The target is alpha-1,2-mannosidase from Kutzneria sp. CA-103260.

Target sequence, possibly a single domain: MELLDTTVHGAATIAGTAQDVTIAGGAIAGALTLSGNHTGSRQPEVAGISVSGTLPCAGNAPAPSNIAAPNTVRGGSVGQCSAL

Starting binder sequence: DSSSNPALLTLDGILFELKGNSLRIIKTKGDADMDKVAEKVKAKMKAAGITDATVTVVKDKDGDKYVEIEFKSKISSKDFNAVLQIVMDAFREV

Here is the predicted structure of the unmutated complex.
């Protein structure tokens, strides 16, 4: 599952997914929540996005990565994503 | 135990459930005219060149409607992202 250069005018949630997760580029006008995703050997990727709300991440295995592409999170990154 | 879980994504109060080549679209908050949404989705997909799919309105056992998009083949990431944007736009217009 890949969200590339996508604009979301409100909140976005990816929860309980057992497939690859990539969110790269674009903008989310609300919070972006990643909860309980089990993506196998590849980390969930959250890279180069603008989030107007918070980025709370919990229960993901492995923990998410920005793959060296910083994000702009106006509301603050929380939990597993605090360093993204 | 070898079954894949569907991809589950909620954007703007719209639940997208992708299982195989089938995308189920459910409004999680408020009411929406799902017949109008489906018609707008059909038109927008055609305009974007995504024509290898069918769009239907399905009524569940509780009488609630959802939109289902059946793709003839595995959807590319590019086309999937386009469909997500099309659906969000369609809901905003009804």
């Amino acid at each position: 599952m890949e969200l590339l250069d996508t604009t979301v005018h409100g909140a976005a949630t990816i929860a309980g997914t057992a497939q690859d997760v990539t969110i790269a580029g674009g903008a989310i006008a609300g919070a972006l929540t990643l909860s309980g995703n089990h993506t196998g050997s590849r980390q969930p990727e959250v890279a180069g996005i603008s989030v107007s709300g918070t980025l709370p991440c919990a229960g993901n295995a492995p923990a998410p990565s920005n793959i060296a592409a910083p994000n702009t999170v106006r509301g603050g990154s929380v939990g597993q994503c605090s360093a993204l | 135990d070898s079954s894949s879980n569907p991809a589950l994504l909620t954007l703007d109060g719209i639940l997208f459930e992708l299982k195989g080549n089938s995308l189920r679209i459910i409004k999680t908050k408020g009411d929406a005219d799902m017949d109008k949404v489906a018609e707008k989705v059909k038109a927008k997909m055609k305009a974007a060149g995504i024509t290898d799919a069918t769009v239907t309105v399905v009524k569940d056992k509780d009488g609630d409607k959802y939109v289902e998009i059946e793709f003839k083949s595995k959807i590319s990431s590019k086309d999937f992202n386009a469909v997500l944007q099309i659906v969000m736009d369609a809901f905003r217009e009804v």

All structures and effects on binding described here are computed predictions, not measurements.

## Candidate 1: Gln85

Glutamate in place of the binder's Gln85 leaves computed binding essentially unchanged. On helix 2, the glutamine only grazes target Thr6 and Thr7, whereas glutamate rests against Thr6. A negative charge seems tolerated here but brings no evident benefit, and the starting design is retained.

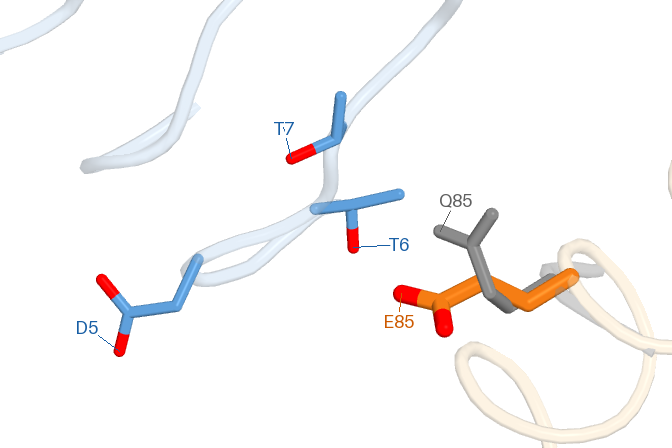
Glutamate in place of Gln85 near target Asp5, Thr6 and Thr7, with the old side chain gray, the new one orange and target residues blue. In every panel, a dashed line is a polar contact in that particular model; the text follows the consensus of the predictions, so the two can differ.

## Candidate 2: Leu11

Phenylalanine in place of the binder's Leu11 is predicted to impair binding severely. The leucine, on strand 1, lies against target Val8 and Ala12, and the variant cannot be placed reliably on the target. Both side chains are hydrophobic, so the ring's size or shape is the likely problem.

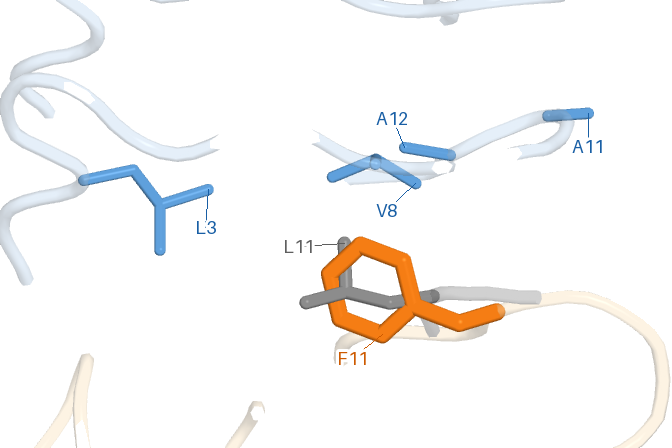
Phenylalanine in place of Leu11, with target Leu3, Val8, Ala11 and Ala12.

## Candidate 3: Asp12, Phe80 and Asn81

With methionine in place of Asp12, lysine in place of Phe80 and tyrosine in place of Asn81, the binder ranks far worse. Its loop residue Asp12 originally hydrogen-bonds to the backbone of target His9 and Gly10. On helix 2, Asn81 bonds to target Thr6 and the backbone of Glu2 and Leu4, while binder Phe80 brushes target Met1 and Glu2. No dependable complex emerges, perhaps because those hydrogen bonds need short polar side chains.

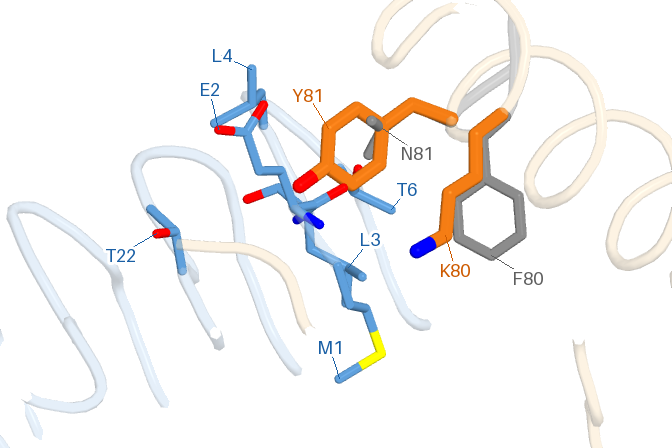
Tyrosine and lysine in place of Asn81 and Phe80, overlaid on the earlier pose near target Met1 to Leu4 and Thr6.

## Candidate 4: Thr10, Leu11 and Gln85

Isoleucine in place of Thr10, histidine in place of Leu11 and alanine in place of Gln85 are together expected to reduce affinity greatly. Binder Thr10 pairs its backbone with that of target Thr13, as neighbouring sheet strands do. The variant's placement is uncertain, but a polar histidine may be ill suited to target Val8 and Ala12.

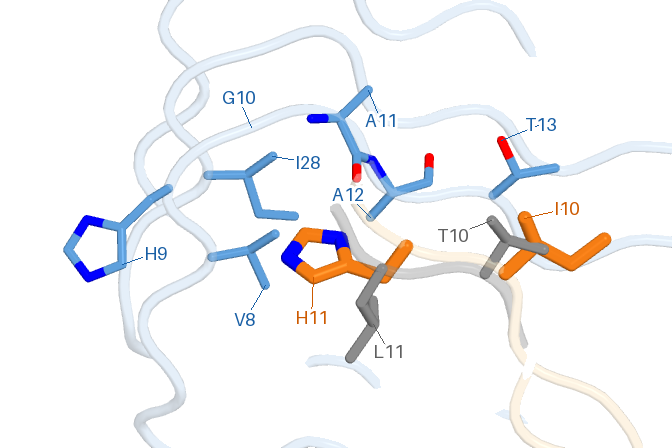
Isoleucine and histidine in place of Thr10 and Leu11, overlaid on the earlier pose near target Val8 to Thr13.

## Candidate 5: Met88

Computed binding goes down with leucine in place of the binder's Met88. This helix 2 methionine only skims target Thr6, Thr7 and Val8, yet the variant has no well-defined bound arrangement. Such light contacts do not explain the loss.

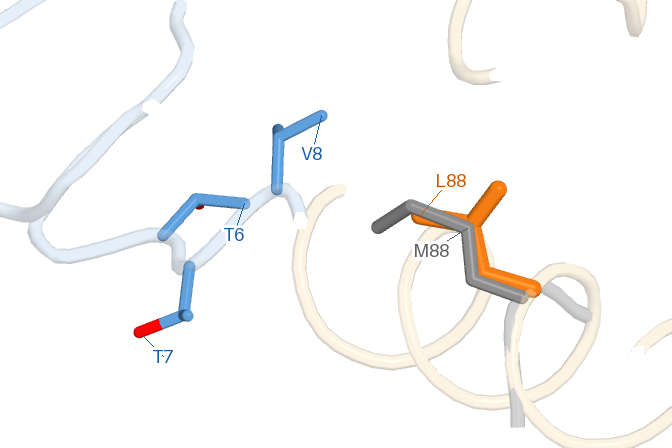
Leucine in place of Met88, with target Thr6, Thr7 and Val8.

## Candidate 6: Thr10, Asp12 and Phe80

Serine in place of Thr10, tyrosine in place of Asp12 and methionine in place of Phe80 are predicted to diminish binding sharply. The new contacts cannot be assigned with confidence. Tyrosine probably cannot reproduce the aspartate's bonds to the target backbone at His9 and Gly10, and serine favors a strand less than threonine does, but these effects are not separated.

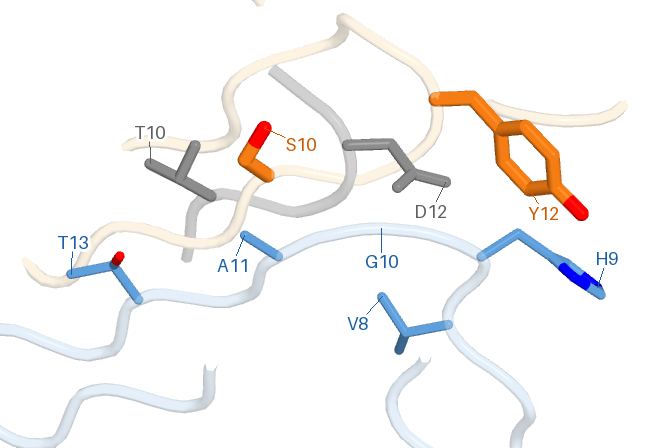
Tyrosine and serine in place of Asp12 and Thr10, with target Val8 to Ala11 and Thr13.

## Candidate 7: Asp1

A binder with serine in place of Asp1 ranks about the same. Neither residue at this loop terminus holds a steady contact with the target. Binder Met88 settles against target Val8 without apparent benefit, and the substitution is not kept.

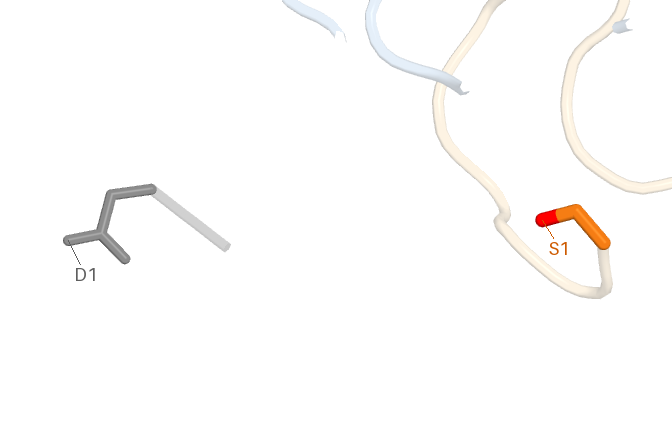
Serine in place of Asp1, with the old binder overlaid on the new pose and no target residue close enough to draw.

## Candidate 8: Leu9, Asp12 and Phe80

With aspartate in place of Leu9, alanine in place of Asp12 and leucine in place of Phe80, computed binding goes down steeply. Binder Leu9, on strand 1, occupies a hydrophobic patch formed by target Met1, Leu3 and Ile14. A charge there is probably costly, and alanine offers no side-chain hydrogen bonds, although no reliable complex is available to confirm either reading. The starting sequence remains the best design so far.

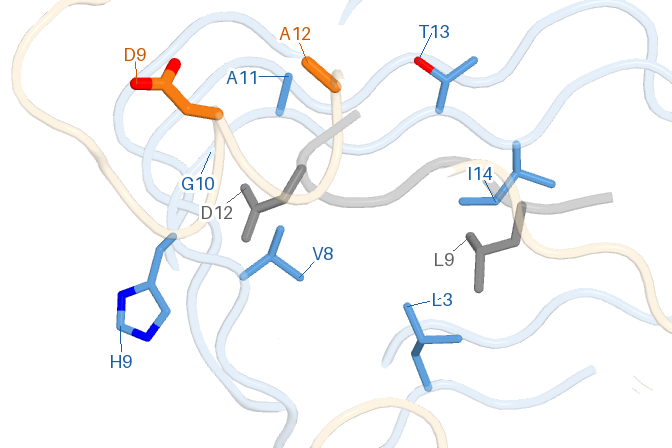
Aspartate and alanine in place of Leu9 and Asp12, overlaid on the earlier pose near target Leu3, His9, Gly10 and Ile14.

## Candidate 9: Phe80, Asn81 and Met88

Tryptophan in place of Phe80, aspartate in place of Asn81 and glutamate in place of Met88 are predicted to impair binding heavily. All three lie on helix 2, and the variant finds no convincing position. Aspartate lacks the amide with which binder Asn81 can donate hydrogen bonds to the target backbone, though the larger ring or the second charge could also be responsible.

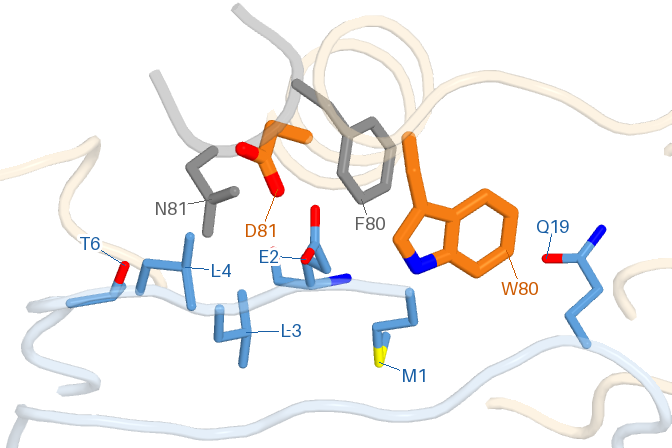
Aspartate and tryptophan in place of Asn81 and Phe80, with target Met1 to Leu4, Thr6 and Gln19.

## Candidate 10: Leu8

Phenylalanine in place of the binder's Leu8 is expected to enhance affinity substantially. The strand 1 leucine only brushes target Thr13, Ile14, Ala15 and Thr17, whereas phenylalanine lies against target Gly16 and hydrogen-bonds through its backbone to Thr17. Glycine leaves the peptide backbone exposed, which plausibly suits a flat ring.

Nearby, binder Asn5 and Pro6 gain bonds to the backbone of target Ala18, and binder Ala7 meets target Gln19, although binder Asp12 no longer rests against target His9. This candidate becomes the best design so far, and Phe8 is carried forward.

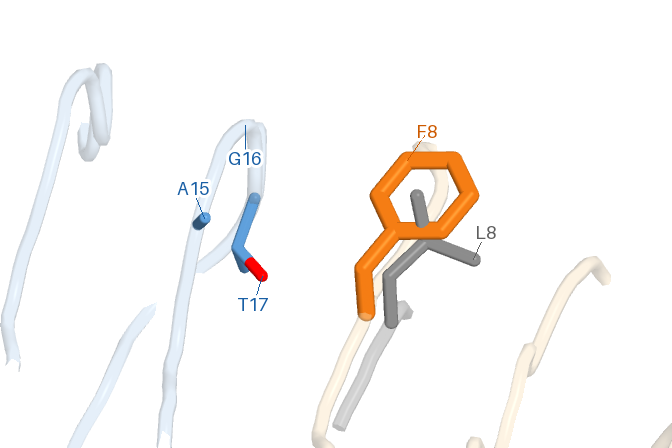
Phenylalanine in place of Leu8, with target Ala15, Gly16 and Thr17.

## Candidate 11: Asp1, Asn5 and Met88

With serine in place of Asp1, glutamate in place of Asn5 and glutamine in place of Met88, the binder ranks far worse than the best design so far. Its loop residue Glu5 still contacts target Ala18 and Gln19 but loses the asparagine's bond to the Ala18 backbone, a possible cause. Binder Gln88 remains peripheral, and new contacts, including binder Ser1 against target Asp20, do not compensate.

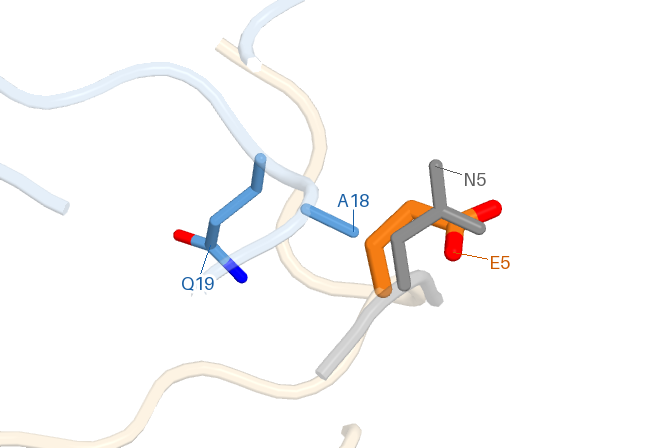
Glutamate in place of Asn5, with target Ala18 and Gln19.

## Candidate 12: Asp1, Ser3 and Phe91

Serine in place of Asp1, tyrosine in place of Ser3 and lysine in place of Phe91 are expected to reduce affinity. The binder's loop loses a faint contact between Ser3 and target Gln19, and none of the new residues steadily engages the target. The contacts offer little explanation; removing a ring from helix 2 might instead disturb the binder's own fold.

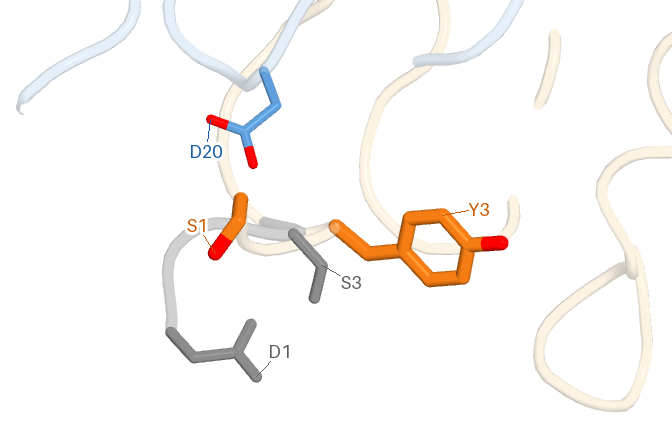
Tyrosine and serine in place of Ser3 and Asp1, with target Asp20.

## Candidate 13: Asn5, Phe8 and Asp64

Glycine in place of Asn5, proline in place of Phe8 and glutamate in place of Asp64 are predicted to diminish binding greatly. The ring's contact with target Gly16 disappears, as do the hydrogen bonds to target Thr17 and Ala18. Binder position 64, on strand 5, has no steady target contact before or after, so the other two substitutions are likelier causes.

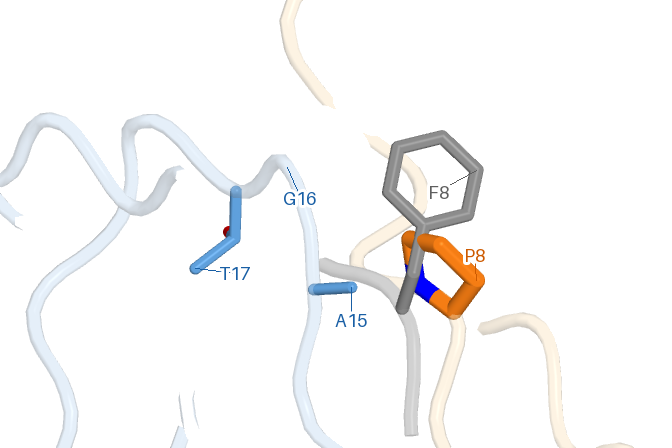
Proline in place of Phe8, with target Ala15, Gly16 and Thr17.

## Candidate 14: Leu9, Thr10 and Met88

A binder carrying asparagine in place of Leu9, serine in place of Thr10 and glutamine in place of Met88 ranks far worse. It cannot be positioned with confidence. As in candidate 8, a polar residue replaces the leucine facing target Met1, Leu3 and Ile14, suggesting a need for hydrophobicity, though neither candidate isolates that change.

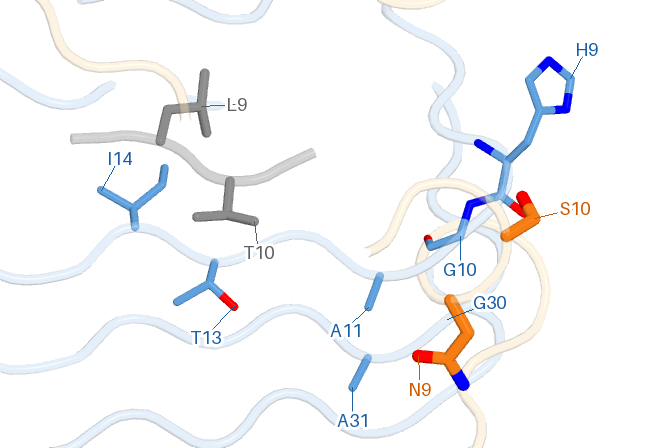
Asparagine and serine in place of Leu9 and Thr10, overlaid on the earlier pose near target His9 to Ala11, Thr13 and Ile14.

## Candidate 15: Phe8

With proline in place of the binder's Phe8 as the only substitution, computed binding goes down sharply. Proline merely grazes target Thr13 to Ala15, giving up Gly16 and Thr17, and binder Asn5 and Pro6 lose their bonds to target Ala18. Lacking both an aromatic ring and a backbone amide hydrogen, proline probably cannot hold this segment in position. It alone could account for the result of candidate 13.

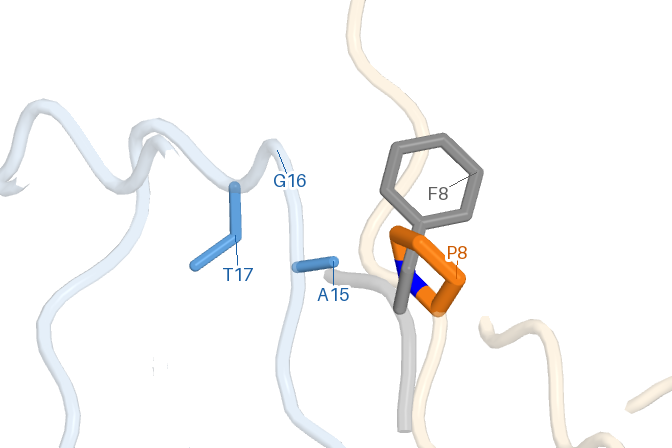
Proline in place of Phe8, beside target Ala15 to Thr17.

## Candidate 16: Phe8, Leu11 and Arg92

Methionine in place of Phe8, valine in place of Leu11 and glutamate in place of Arg92 are predicted to impair binding severely. Binder Met8 makes backbone bonds to target Ala15 and Thr17 but no longer covers Gly16. The shorter valine reaches target Val8 but not Ala12, and the helix 2 glutamate loses the arginine's faint contact with target His9. Binder Asn81 also loses its bond to target Leu4. Poorer side-chain fit along strand 1 is a plausible cause, and candidate 10 remains the best design so far.

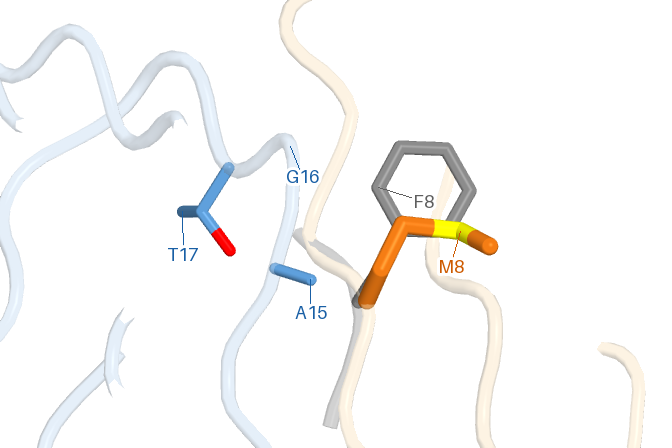
Methionine in place of Phe8, with target Ala15, Gly16 and Thr17.

## Candidate 17: Asp1, Ser2 and Asn81

Serine in place of Asp1, asparagine in place of Ser2 and glutamate in place of Asn81 are predicted to boost binding strongly. Binder Ser1 hydrogen-bonds to target Asp20, which the aspartate may have repelled, and binder Asn2 brushes target Ala18 as well as Gln19. On helix 2, Glu81 gives up the asparagine's hydrogen bonds and leans on target Thr6, while binder Phe80 gains contact with target Leu3.

Binder Leu11 leaves target Val8, binder Asp12 loses its backbone pairing with target Ala11, and binder Ser77 loses its bond to target Glu2. The contacts therefore explain the gain only partly. No single substitution can be credited, particularly as Ser1 alone is neutral in the starting design. All three are kept.

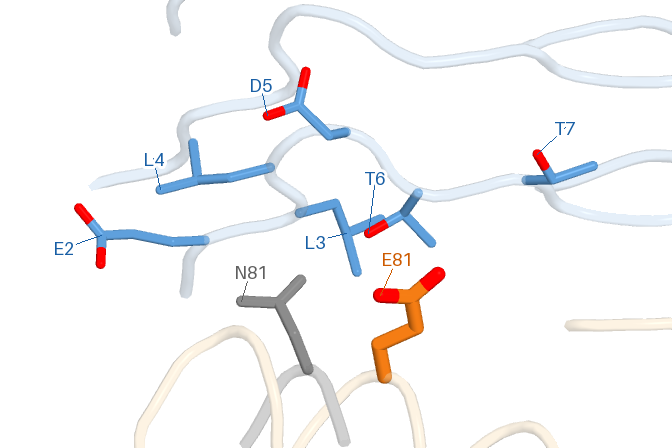
Glutamate in place of Asn81, with target Glu2 to Thr7.

## What the predictions favor

Candidate 17 is the best design overall. It differs from the start by Ser1, Asn2, Phe8 and Glu81, and ranks far better.

Final binder sequence: SNSSNPAFLTLDGILFELKGNSLRIIKTKGDADMDKVAEKVKAKMKAAGITDATVTVVKDKDGDKYVEIEFKSKISSKDFEAVLQIVMDAFREV

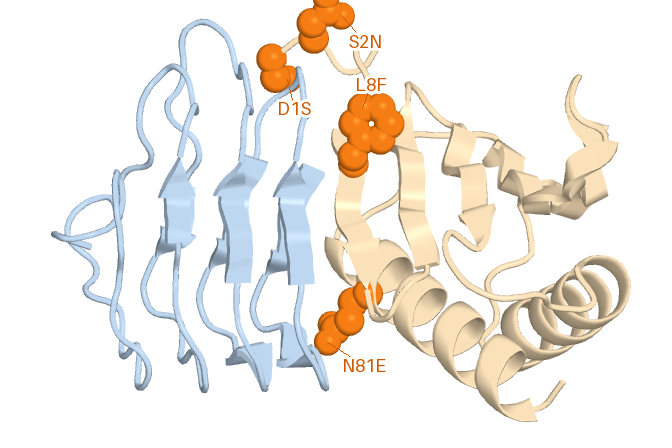
The final complex, with the target pale blue, the binder pale orange and side chains that differ from the start as orange spheres.

The predictions favor a binder strand that pairs with target Thr13 through position 10 and carries well-fitted hydrophobic side chains. The clearest preference is phenylalanine at position 8, over target Gly16. Leucine appears suitable at position 9, against target Met1 and Ile14, and at position 11, against target Ala12.

The preceding loop extends the interface, with binder Asn5 and Pro6 bonding to target Ala18 and the small, polar Ser1 reaching target Asp20. On helix 2, Ser77 meets target Leu4, the aromatic Phe80 covers target Met1 and Leu3, and Glu81 rests on target Thr6. Binder Ser1, Asn2 and Glu81 are supported only as a set.

Single substitutions argue against proline at binder position 8, phenylalanine at 11 and leucine at 88. Combined substitutions suggest, less firmly, avoiding polar residues at 9 and 11 and leaving Asn5 and Asp12 unchanged, although Asp12 is no longer a main contact in the final complex.